The target is a putative Fis-like DNA-binding protein from Pseudomonadota.

Target sequence: MALKKQNSESQSKSKKSLSSHVKKAMKKYYQDLNSVEPNGVYDFVMGEVEPELLIATMRFAKNNQSKAAKYLGLNRATLRKKLLKYKIHSDL

Starting minibinder: MSKKELLRKRLALELKKIFAENEKDQAKNSPDADSPETKEFIKELEEEIKELEEKIEKVEKEIEKMQ

Every structure and binding outcome here is a computed prediction, not a measurement.

The first variant, p.Arg8Asn + p.Leu11Val + p.Ala12Asp, is predicted to diminish binding sharply relative to the starting design, which remains the baseline. In that design, binder Arg8 hydrogen-bonds to target Tyr29 and the Asn39 backbone, while binder Leu11 nestles among target Ala25, Met26, Tyr29 and Phe44. Shorter side chains may not reach these partners, and Asp12 would put a negative charge beside target Glu48. The model cannot place the variant reliably, so these explanations are inferences.

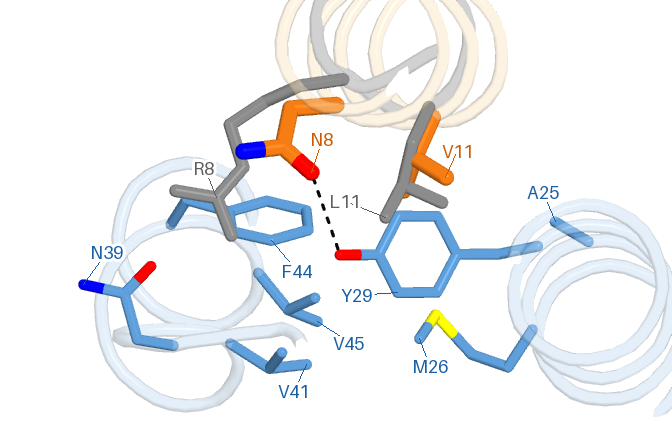
Binder p.Leu11Val and p.Arg8Asn near target Met26, Tyr29, Asn39 and Phe44, with old side chains gray, new ones orange and target residues blue. Dashes in these pictures mark polar contacts in a single prediction; the discussion ignores those that don't recur across predictions.

With p.Leu11Lys + p.Glu23Gln, the binder is far less likely to bind, by the model. Lys11 finds no lasting partner, and the binder sits differently: position 23 leaves its salt bridge with target Arg59 and lies against target Tyr29, Asp32 and Leu33. The cost of burying a charge in leucine's hydrophobic site could explain the move.

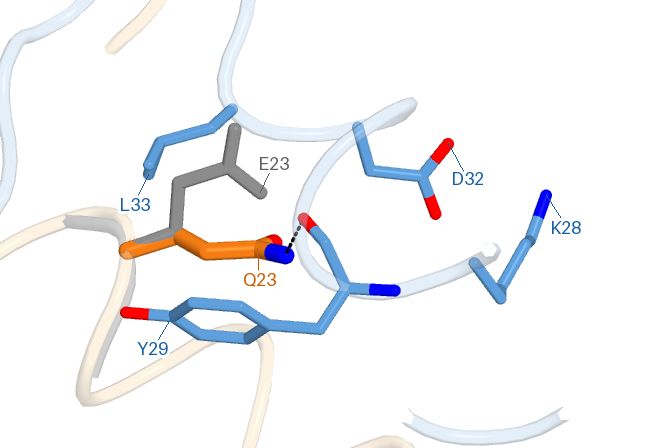
Binder p.Glu23Gln near target Tyr29, Asp32 and Leu33, with the old binder superimposed on the new pose.

The combination p.Leu11Phe + p.Leu15Ile + p.Pro31Trp is predicted to diminish binding. Phe11 gives up target Tyr29 and reaches Val45 and Glu48, while Ile15 trades target Val22 for Val49 and Glu52. Binder Arg8 also loses its hydrogen bond to target Tyr29. Loop position 31 has no stable contact before or after, which suggests that shape matters at 11 and 15, beyond simply being hydrophobic.

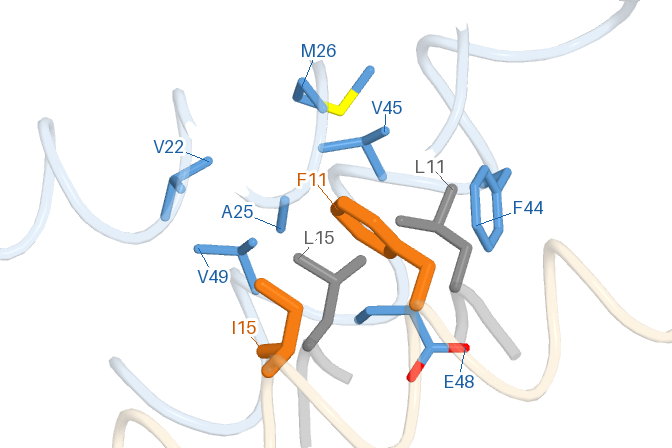
Binder p.Leu11Phe and p.Leu15Ile among target Val22, Phe44, Val45, Glu48 and Val49.

By the model, p.Arg10Trp + p.Leu11Val is much less likely to bind. No dependable complex emerges. Tryptophan cannot keep binder Arg10's salt bridge with target Asp32, and valine, shorter and less comfortable in a helix, may fill leucine's site poorly. Either or both could be responsible.

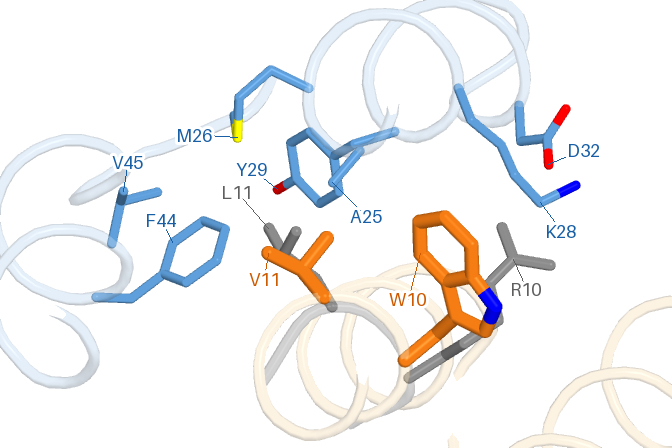
Binder p.Leu11Val and p.Arg10Trp beside target Lys28, Tyr29, Asp32 and Phe44.

The pair p.Arg8Tyr + p.Arg10Tyr is predicted to diminish binding greatly, and its placement is uncertain. Arginine carries a charged hydrogen-bond donor on a long, flexible arm. Rigid, neutral rings probably cannot reproduce the links to target Asp32 and the Asn39 backbone, and keeping binder Leu11 is not enough to compensate.

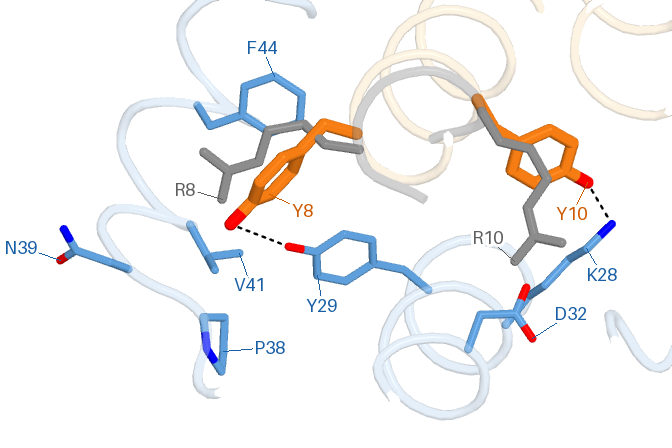
Binder p.Arg8Tyr and p.Arg10Tyr with target Tyr29, Asp32, Asn39 and Phe44.

The variant p.Ala12Gly + p.Phe41Trp is more likely to bind, by the model, and becomes the baseline. Ala12 rests on target Glu48, whereas Gly12 only grazes it and Phe44. On the binder's second helix, Trp41 touches target Arg59 more lightly than phenylalanine does. Binder Phe19 gains contact with target Val22, but binder Glu23 loses its salt bridge to target Arg59. These mostly lighter contacts do not explain the gain.

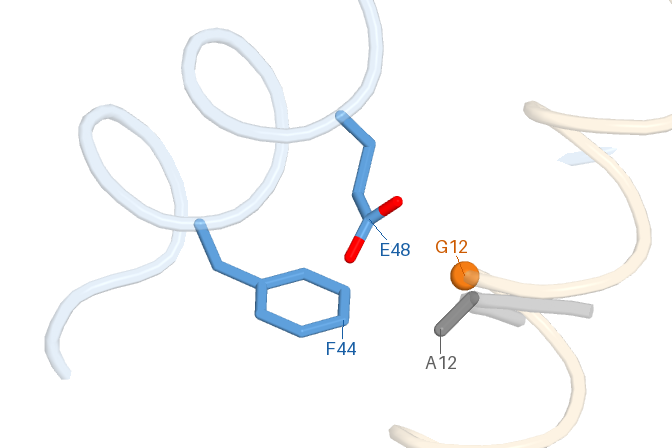
Binder p.Ala12Gly opposite target Phe44 and Glu48.

Adding p.Lys3Arg + p.Lys4Pro + p.Phe19Met + p.Glu37Asp is predicted to boost binding, and all four substitutions join the baseline. Arg3 hydrogen-bonds to the backbone of target Asp32, a residue that lysine only brushes. Pro4 gives up a hydrogen bond to the target's Glu37 backbone, though proline is often tolerated near a helix's start. Flexible Met19 keeps target Leu18 and Val49 and swaps Val22 for Glu52, while binder position 37 still has no regular partner. No single substitution can claim the credit.

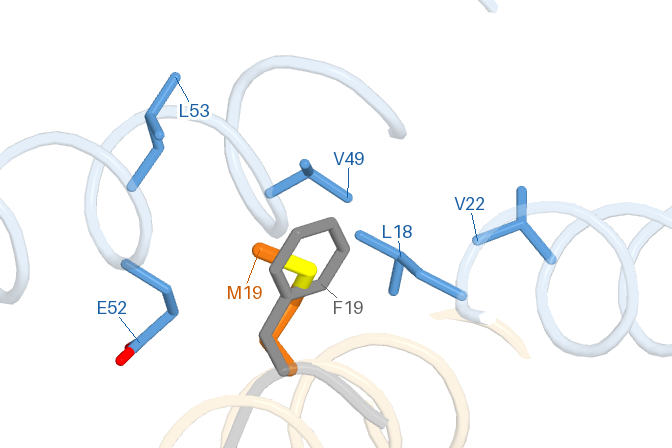
Binder p.Phe19Met among target Leu18, Val22, Val49 and Glu52.

Next, p.Asn22Ala + p.Ala27Leu + p.Glu48Tyr makes the design more likely to bind, by the model, and is carried forward as the baseline. The binder's Glu48 lies near target Glu52, acid against acid, and Tyr48 replaces that pairing with a hydrogen bond. Binder Trp41 now meets target Phe60, and binder Glu44 forms a salt bridge with target Arg59. Ala22 eases away from target Leu18 and Leu27 makes no persistent contact, so relief of repulsion is a plausible cause, though it is not tested alone.

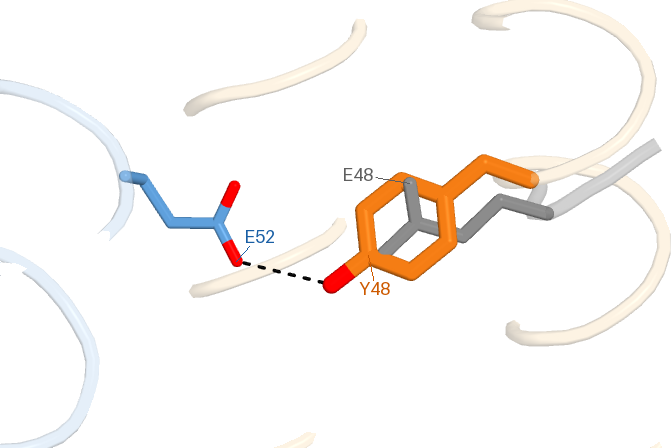
Binder p.Glu48Tyr facing target Glu52.

Introducing p.Leu11Glu + p.Leu15Glu + p.Glu44Trp + p.Glu60Gln is predicted to diminish binding severely. The model finds no trustworthy arrangement. In the baseline, binder Leu15 lies against target Val22, Val45 and Val49, so both new glutamates would have to shed water to enter nonpolar surroundings. The other substitutions remove the charges that pair binder Glu44 with target Arg59 and binder Glu60 with target Lys28.

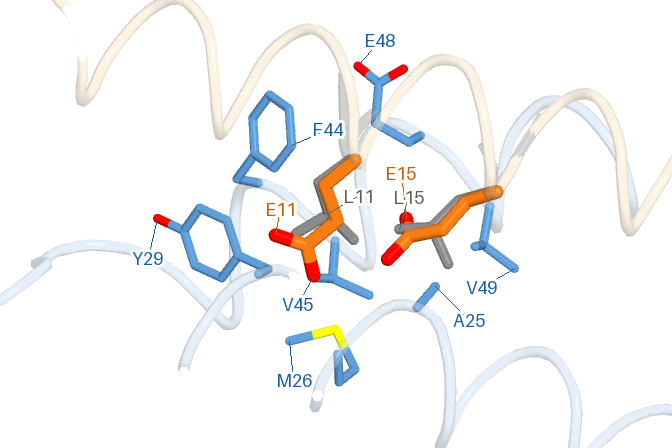
Binder p.Leu11Glu and p.Leu15Glu, overlaid on the baseline's pose, near target Met26, Phe44, Val45 and Val49.

A binder carrying p.Gly12Tyr + p.Ile18Gln + p.Trp41Glu is far less likely to bind, by the model. Its position is unresolved, leaving only the old contacts as clues. Tyrosine may crowd target Phe44 and Glu48, glutamine is a polar replacement for an isoleucine resting on target His21 and Val22, and glutamate lacks the broad ring that covers target Arg59 and Phe60.

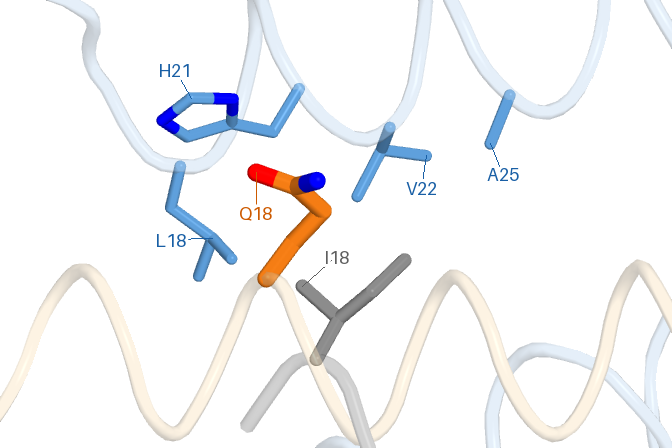
Binder p.Ile18Gln beside target Leu18, His21, Val22 and Ala25.

Together, p.Arg8Ile + p.Arg10Tyr + p.Glu23Met are predicted to diminish binding. Ile8 lies against target Tyr29 and Phe44 but cannot make arginine's hydrogen bonds. Tyr10 keeps target Lys28 without the Asp32 salt bridge, and Met23 only skims target Ala56. Binder Glu14 and Glu60 also lose their salt bridges to target Lys28. Packing alone seems a poor replacement for this polar network.

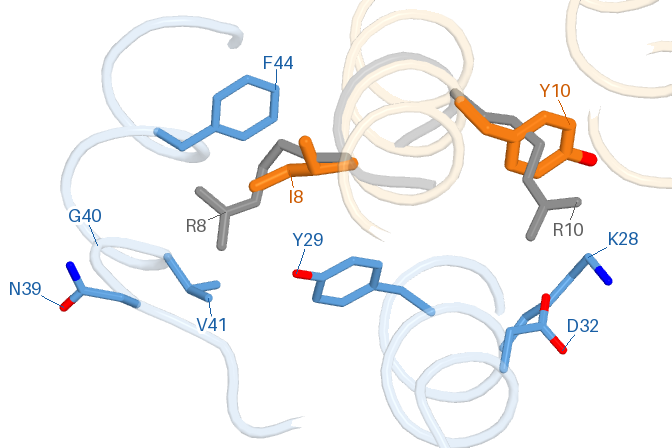
Binder p.Arg8Ile and p.Arg10Tyr near target Lys28, Tyr29, Asp32 and Phe44.

The model rates p.Arg8Phe + p.Arg10Lys + p.Lys16Glu + p.Trp41Tyr much less likely to bind, and offers no convincing complex. Lys10 and Tyr41 are fairly conservative choices. Phe8, however, has no side-chain hydrogen-bond donor, and Glu16 reverses a charge that pairs with target Glu48, making these two the likelier causes.

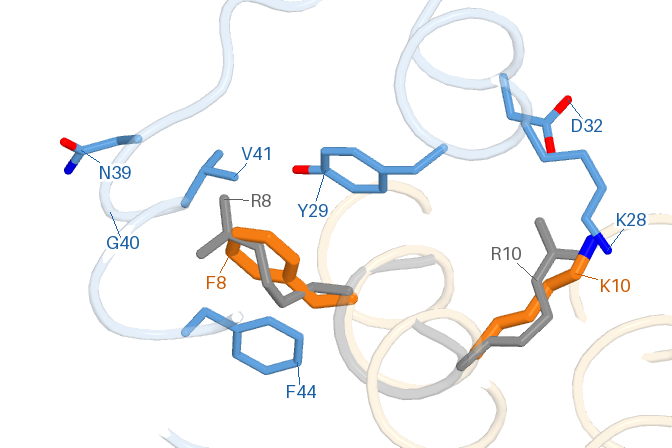
Binder p.Arg8Phe and p.Arg10Lys with target Tyr29, Asp32, Asn39 and Phe44.

The set p.Glu14Tyr + p.Ile18Tyr + p.Trp41Lys is predicted to diminish binding steeply. Tyr14 forfeits the salt bridge with target Lys28, and Tyr18 keeps target His21 but not Val22. Lys41 no longer holds target Arg59 or Phe60, perhaps because the arginine repels it. Binder Met19, Glu23 and Glu44 also lose target Glu52, Ala56 and Arg59, respectively, suggesting that this whole end of the interface loosens.

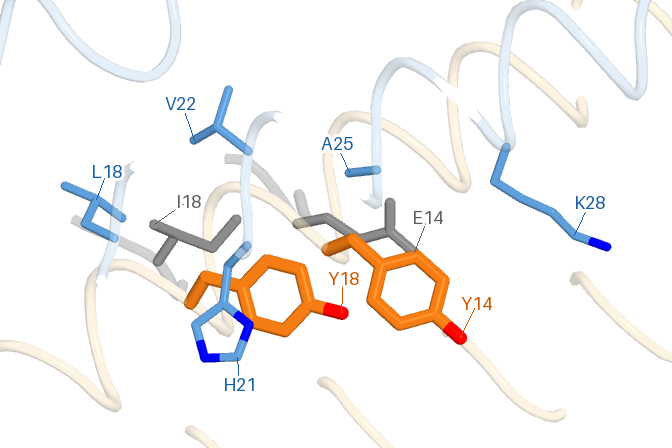
Binder p.Ile18Tyr and p.Glu14Tyr alongside target His21, Val22, Ala25 and Lys28.

With p.Arg8Gln + p.Leu11Lys + p.Glu60Ala, the design is far less likely to bind, by the model. It cannot be positioned with any certainty. Lysine again brings a charge to the hydrophobic site, glutamine may be too short to replace arginine's hydrogen bonds, and alanine cannot form a salt bridge with target Lys28.

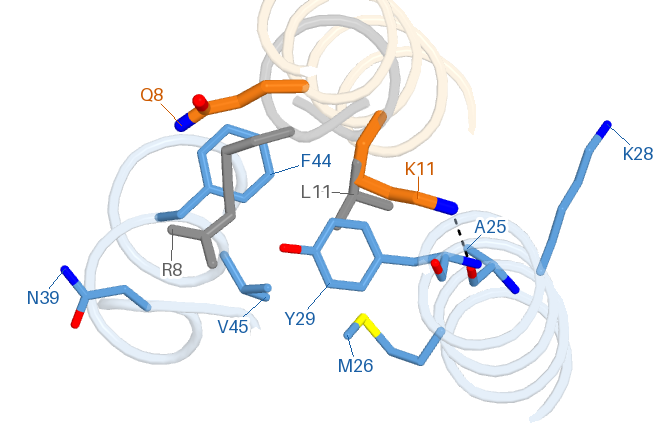
Binder p.Leu11Lys and p.Arg8Gln near target Met26, Tyr29, Asn39 and Phe44.

The variant p.Arg3Lys + p.Leu7Arg + p.Arg8Ala is predicted to diminish binding. Lys3 drops the hydrogen bond to the target's Asp32 backbone. Arg7 picks it up, but sacrifices leucine's packing against target Tyr29 and Leu33, and Ala8 scarcely reaches target Tyr29 and Phe44. Leaving the target's Tyr29 less well covered may account for the decline.

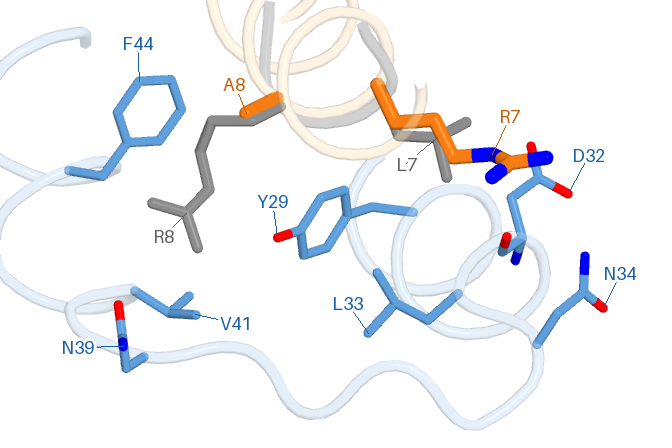
Binder p.Arg8Ala and p.Leu7Arg around target Tyr29, Asp32, Leu33 and Phe44.

By the model, p.Ile18Ala + p.Glu44Asp is about as likely to bind as the baseline, which is retained. Ala18 still meets target His21, though not Val22, and Asp44 preserves the salt bridge with target Arg59. New packing by binder Lys16 on target Glu48 and Glu52, and by binder Trp41 on target Ala56, may offset the loss. Isoleucine's bulk at 18 appears dispensable here.

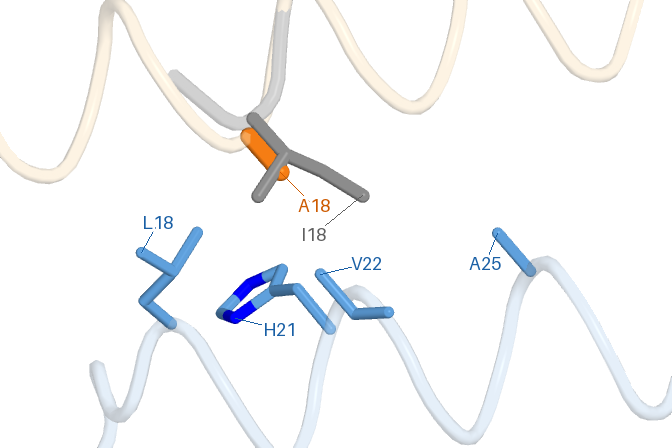
Binder p.Ile18Ala opposite target His21 and Val22.

Combining p.Arg8Ile + p.Arg10Tyr + p.Leu11Val + p.Leu15Phe is predicted to diminish binding drastically, and no credible placement results. The same substitutions at 8 and 10 cost less when accompanied by p.Glu23Met, which points to the leucine replacements as an added burden. Valine may underfill one site while phenylalanine crowds the other.

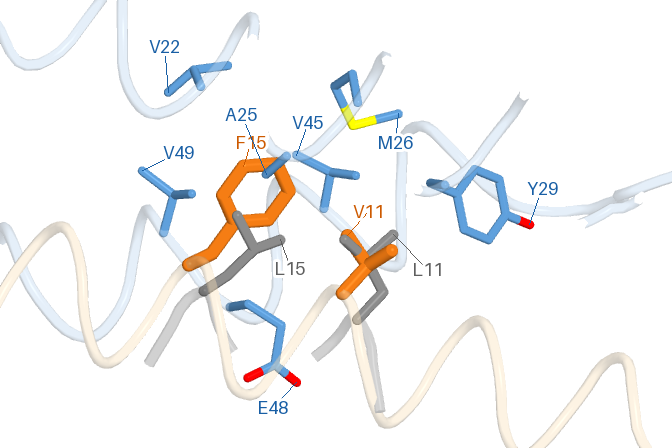
Binder p.Leu15Phe and p.Leu11Val among target Val22, Met26, Tyr29, Val45 and Val49.

The best design overall carries p.Lys3Arg + p.Lys4Pro + p.Ala12Gly + p.Phe19Met + p.Asn22Ala + p.Ala27Leu + p.Glu37Asp + p.Phe41Trp + p.Glu48Tyr. By the model, it is far more likely to bind than the starting design, and its interface is predicted with confidence.

Final sequence: MSRPELLRKRLGLELKKIMAEAEKDQLKNSPDADSPDTKEWIKELEEYIKELEEKIEKVEKEIEKMQ

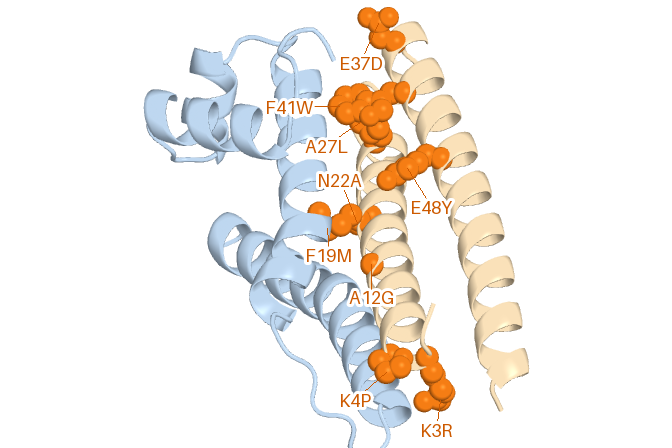
The whole final complex, with the target pale blue, the binder pale orange and side chains that differ from the start as orange spheres.

Against this target, the predictions favor a hydrophobic stripe along the binder's first helix: Leu7 against target Tyr29 and Leu33, Leu11 among target Ala25, Met26, Tyr29 and Phe44, and Leu15 against target Val22, Val45 and Val49. Binder Met19 extends the stripe, position 18 accepts isoleucine or alanine, and position 12 seems best kept small.

Around that stripe, they favor matched polar partners. Binder Arg8 hydrogen-bonds to target Tyr29 and the Asn39 backbone, binder Arg3 and Arg10 engage target Asp32, binder Glu14 and Glu60 pair with target Lys28, and binder Lys16 pairs with target Glu48. On the binder's second helix, they favor tryptophan at 41 over target Arg59 and Phe60, either acid at 44 for target Arg59, and a neutral hydrogen-bonding tyrosine at 48 facing target Glu52.

Because every variant combines substitutions, these preferences are inferred from patterns across them. The predictions argue most consistently against charging or reshaping binder Leu11 and Leu15, replacing binder Arg8 or Arg10, and stripping away the salt bridges to target Lys28.